# Fitting an antibody to a PadR family regulator

The target is a PadR family transcriptional regulator from a Candidatus Bathyarchaeota archaeon, possibly just one domain of it.

Target sequence: MDLLILVEISRTPLISGYDIIVAFQRKFNLFISPGTVYSTLYRLERDGLIRGEERKRKRVYILTSKGEEFVRRISILQENFNFILSKILVKAR

The binder is an antibody Fv, with VH and VL each numbered sequentially.

Starting design: VH: QVQLQESGGGLVNLGGSMTLSCVASGFDEDYYYDSWVRQTPEKTLELVAAINDKGSTTYYPDTLKGRVTISRDNAKKTLYLQMSSLNFEDTALYYCARRPWLSSYITYWGQGTTVTVSS VL: DIELTQSPPSLPVSLGDQVSISCRSSQSLESSNGYTLVHWYLQKPGQSPKLVIYKTFMRASGVPDRFSGSGSGTDFTLKISRVAAEDLGLYFCSQLHGGSITFGSGTKLEIK

The target's site includes a helical stretch from S65 to I76, strand residues such as R51, I62 and L63, and loop residues L14 and T64. All structures and outcomes here are computed, and none has been checked by experiment. Each variant is compared with the parent, the best design so far.

## The VL contacts and the area around target E68

VL K55 forms a salt bridge with target E68 and a hydrogen bond to the backbone of target L63. What does VL K55M do?

Prediction: The variant ranks far lower, with no reliable pose. Methionine has similar reach but can supply neither polar interaction, which probably explains the drop.

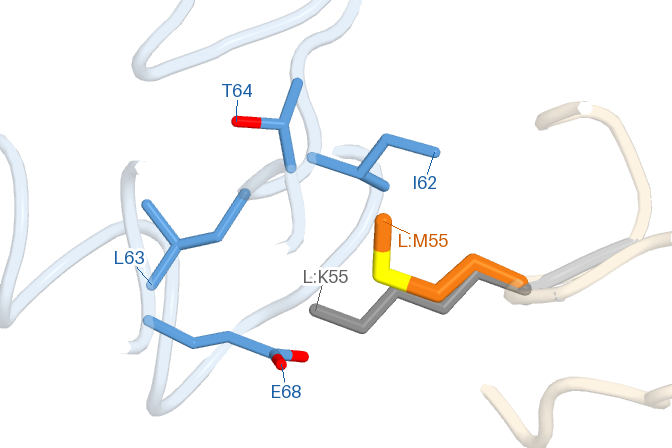
VL K55M is overlaid on the parent's pose, with the old side chain gray, the new one orange and target I62, L63, T64 and E68 blue. Each close-up shows one of several predicted models, with close polar atoms joined by dashes; the description keeps to bonds found in a majority of the models.

VH Y105 rests against target E68 and hydrogen-bonds to it, while VL F57 lies against target E53. What happens with VH Y105R plus VL F57N?

Prediction: The pair is expected to bind far more weakly, and its placement is uncertain. Losing aromatic packing is a plausible cause, though this variant cannot separate the two swaps.

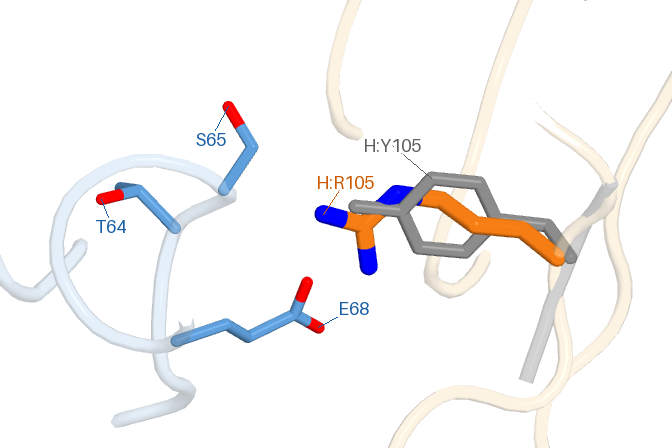
VH Y105R is overlaid on the parent's pose near target T64, S65 and E68.

VL Y35, in CDR-L1, touches target L14. How does VL Y35F, which removes only the hydroxyl, fare?

Prediction: It ranks far lower and yields no dependable pose. The contacts do not explain this, since the tyrosine has no modelled hydrogen bond to the target.

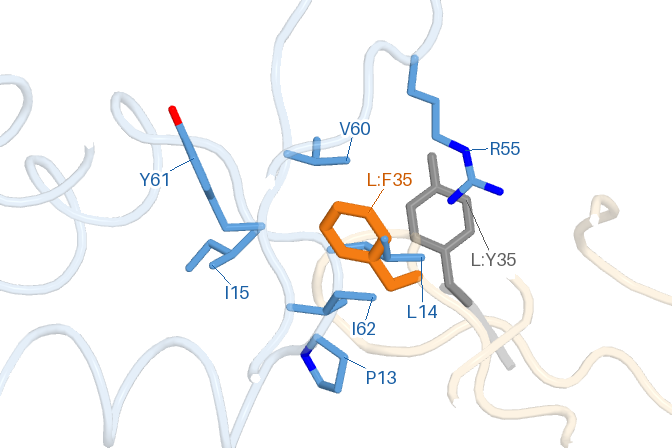
VL Y35F is overlaid on the parent's pose among target residues including P13, L14, R55 and I62.

What if VL Y35L replaces that ring beside target L14 with a branched aliphatic side chain?

Prediction: Computed binding is again far weaker, with no trustworthy pose. Leucine can ordinarily pack against leucine, so hydrophobic character alone seems insufficient here.

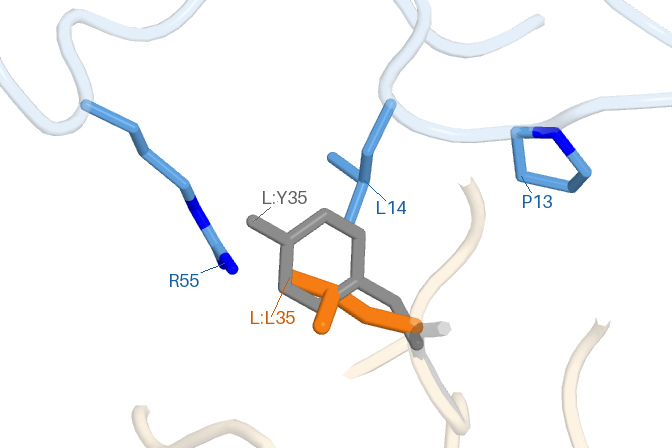
VL Y35L is shown with target P13, L14 and R55.

The framework residue VL Y54 lies against target T64 and S65 and hydrogen-bonds to the S65 backbone. What follows from VL Y54R?

Prediction: This variant falls far below the parent and cannot be placed with confidence. Arginine can donate hydrogen bonds, but its flexible, charged chain may substitute poorly for a flat ring.

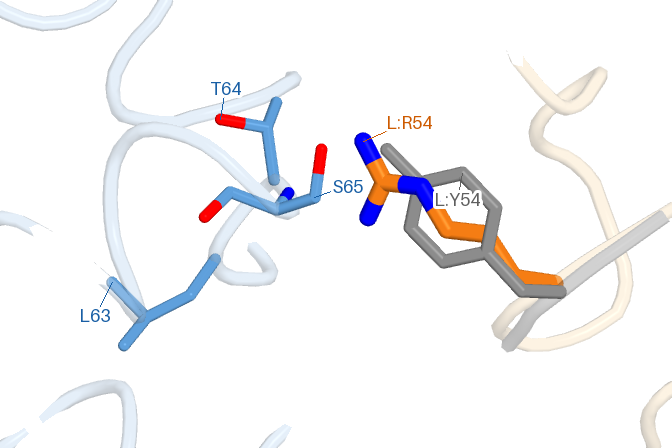
VL Y54R is overlaid on the parent's pose beside target L63, T64 and S65.

VL M58, in CDR-L2, nestles against target R51, I62 and T64. How does VL M58L compare?

Prediction: It ranks higher and becomes the parent. Leucine touches the same residues, and its less flexible, branched shape may fit this patch better.

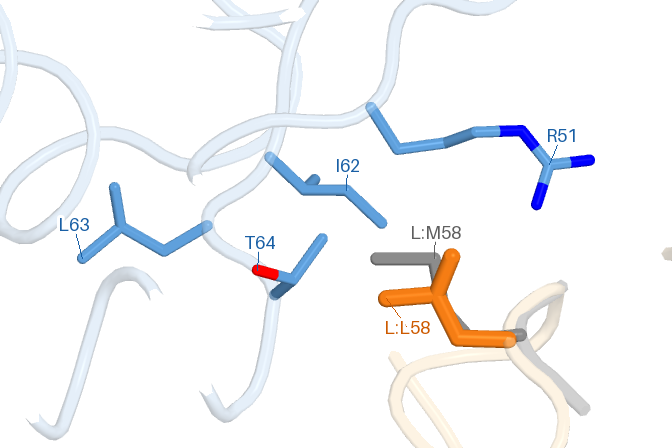
VL M58L appears with target R51, I62, L63 and T64.

## CDR-H1 and the target helix

VH D30 has no consistent contact with the target. What comes of VH D30Y?

Prediction: The variant is predicted to bind more tightly, and the swap is kept. Tyrosine reaches target I76, probably covering hydrophobic surface that the short, charged aspartate cannot.

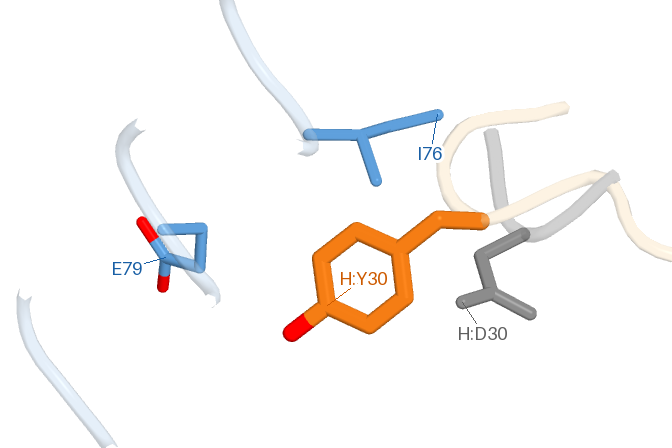
VH D30Y is shown near target I76 and E79.

Next door, VH Y31 only grazes target S75 and E79 in this parent. Where does VH Y31R rank?

Prediction: It ranks higher, so the parent gains this swap too. Arginine merely brushes target E79. Attraction between their opposite charges may help, but so faint a contact leaves the cause uncertain.

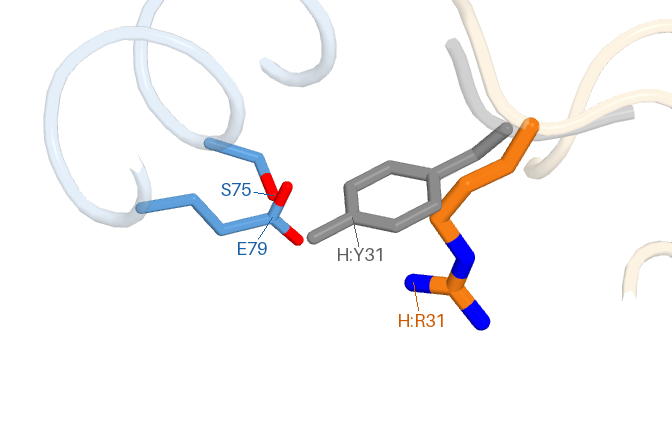
VH Y31R is drawn with target S75 and E79.

With VH Y30 against target I76 and VH R31 skimming target E79, what do VH Y30E and VH R31T do together?

Prediction: The ranking is essentially unchanged, and the parent stays. VH E30 contacts target I76 and R72 and forms a salt bridge with the latter, while VH T31 has no lasting contact. A gain at one position may offset a loss at the other, or both swaps may be neutral.

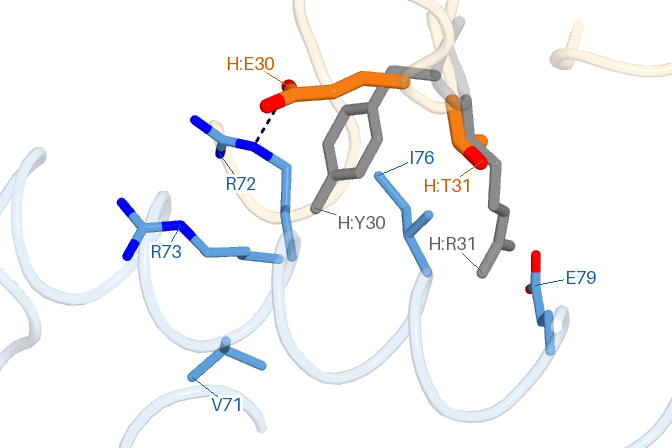
VH Y30E and VH R31T appear with target V71, R72, R73, I76 and E79.

## CDR-H3 and its VL neighbours

VH Y105 still offers target E68 both packing and a hydrogen bond. What does VH Y105R do on its own?

Prediction: It is predicted to bind more weakly. Arginine forms a salt bridge with target E68, and VH D28 gains one with target R72. However, VH W101 loses its backbone hydrogen bond to R72, and VH S103 loses its hydrogen bonds to both target residues. The new charge pairs apparently fail to make up for the disturbed CDR-H3 network.

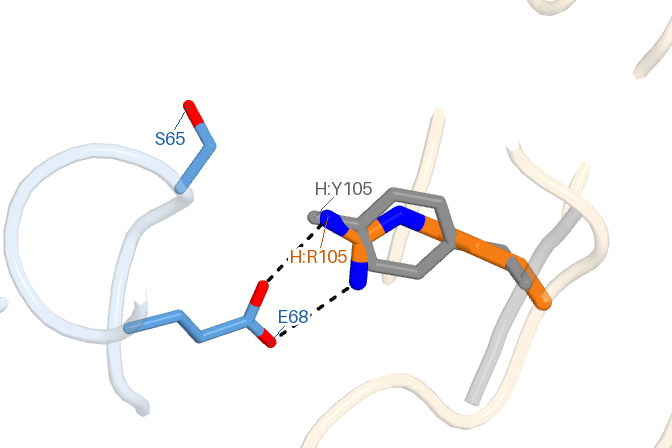
VH Y105R is shown beside target S65 and E68.

VH S104 sits between contacting residues but makes no stable contact itself. What is the effect of VH S104Y?

Prediction: The variant ranks about level with the parent and is not kept. Tyrosine finds no steady partner either, suggesting that this side chain points away from the target.

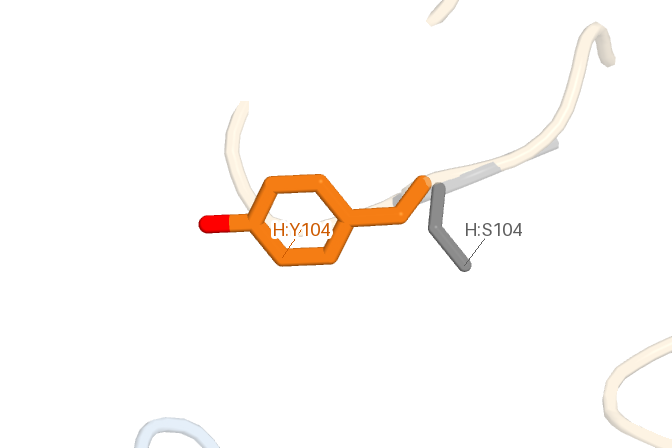
VH S104Y is shown with no target residue close enough to draw.

VH Y105L replaces the ring bonded to target E68, and VL L58M restores methionine where leucine meets target R51, I62 and T64. How does the combination fare?

Prediction: It ranks far lower, without a credible pose. The VL swap undoes an earlier gain, and leucine at VH 105 has no hydroxyl to offer target E68. Both may contribute.

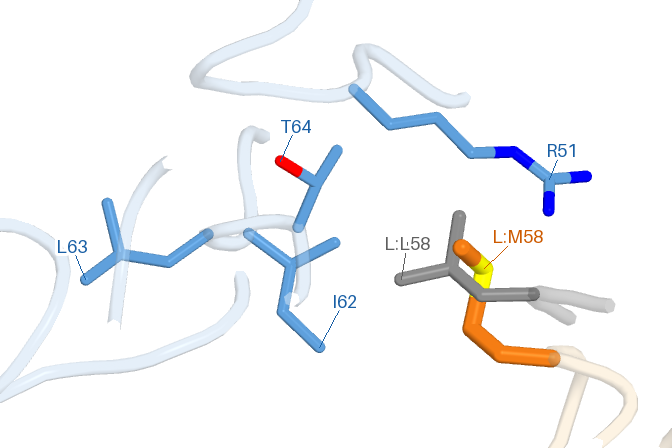
VL L58M is drawn with target R51, I62, L63 and T64.

VL Y54 rests on target T64 and S65, and now hydrogen-bonds to both the backbone and side chain of S65. What happens with VL Y54W?

Prediction: Much weaker binding is expected, and the pose is unresolved. Tryptophan is aromatic but bulkier and lacks the hydroxyl. Together with the arginine result, this suggests that the spot suits tyrosine's particular shape and bonding geometry.

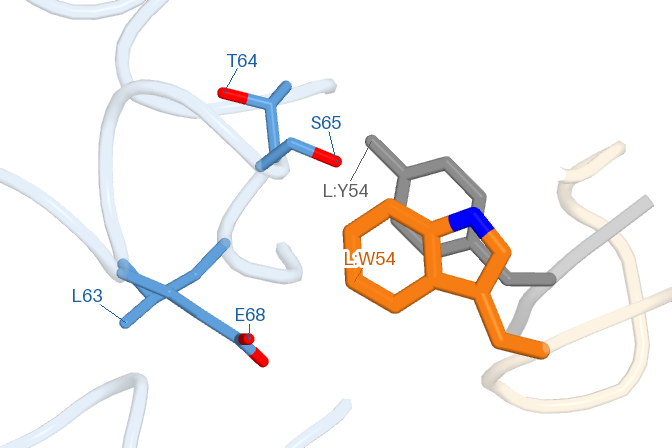
VL Y54W appears beside target L63, T64, S65 and E68.

VH P100 leans against target R72. What does VH P100D, which puts an acid there, do?

Prediction: The ranking drops sharply, and no reliable pose emerges. Proline restricts the backbone and may hold CDR-H3 in shape, a role that a possible salt bridge would not replace.

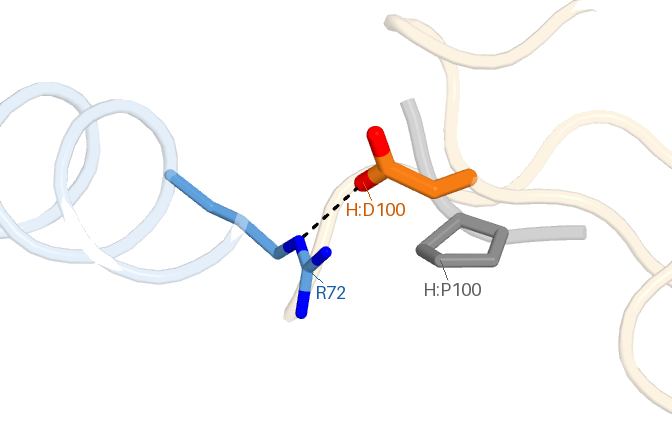
VH P100D is shown with target R72.

## CDR-L1 and CDR-L3

VL Y35 touches target L14, whereas VL G98, in CDR-L3, has no regular contact. What results from VL Y35I with VL G98E?

Prediction: The pair ranks higher, and both swaps are kept. VL I35 still meets target L14, VL E98 makes no steady contact, and VL K55 loses its packing against target I62. These contacts do not explain the gain. Isoleucine may fit where phenylalanine and leucine do not, or glutamate may act indirectly, but neither swap is tested alone.

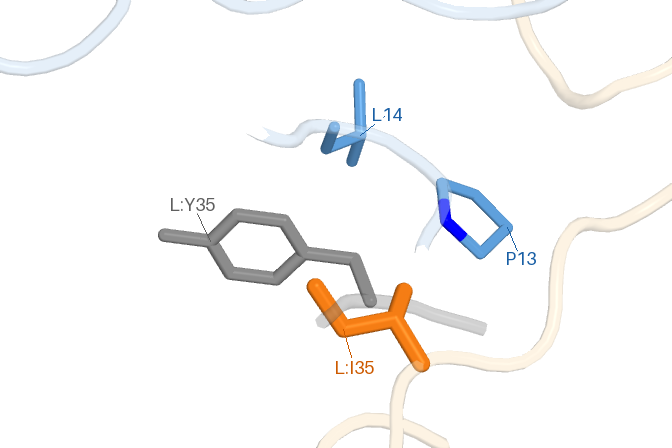
VL Y35I is drawn with target P13 and L14.

## The whole interface

The best design carries VH D30Y and Y31R with VL Y35I, M58L and G98E. It ranks far higher than the start and has a confidently predicted interface.

Final design: VH: QVQLQESGGGLVNLGGSMTLSCVASGFDEYRYYDSWVRQTPEKTLELVAAINDKGSTTYYPDTLKGRVTISRDNAKKTLYLQMSSLNFEDTALYYCARRPWLSSYITYWGQGTTVTVSS VL: DIELTQSPPSLPVSLGDQVSISCRSSQSLESSNGITLVHWYLQKPGQSPKLVIYKTFLRASGVPDRFSGSGSGTDFTLKISRVAAEDLGLYFCSQLHEGSITFGSGTKLEIK

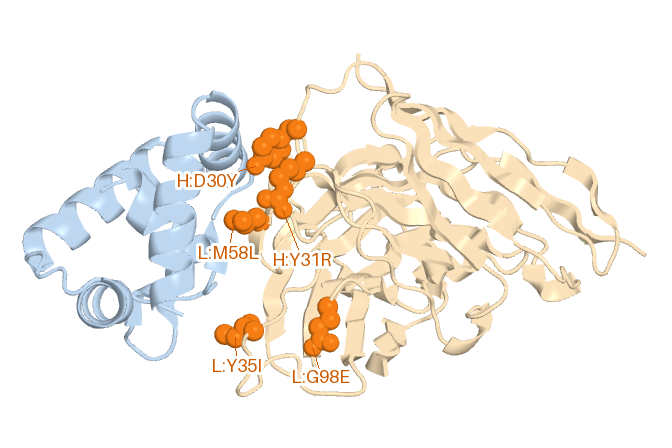
The final complex shows the target in pale blue and the binder in pale orange, with side chains that differ from the start as orange spheres.

The predictions favor a binder that surrounds target E68 with polar partners: lysine at VL 55, serine at VH 103 and tyrosine at VH 105. Along the same helix, they favor proline at VH 100 and a side chain at VH 30, such as tyrosine, that reaches target I76. Arginine outranks tyrosine at VH 31 despite little contact. VH W101 and L102 add packing, though like VH S103 they are never varied.

On the VL side, the predictions favor tyrosine at 54 for target T64 and S65, and leucine at 58 for target R51, I62 and T64. Hydrophobic VL I35 and L37 cover target L14, with the isoleucine supported only alongside VL E98, and VL E30 pairs with target R55.

The swaps to avoid are those that strip the polar contacts from VL K55, replace the rings of VL Y54, VH P100 or VH Y105, or put phenylalanine or leucine alone at VL 35. Added bulk at VH 104 brings no predicted benefit, and a new salt bridge appears to be a poor trade when it costs the CDR-H3 hydrogen bonds.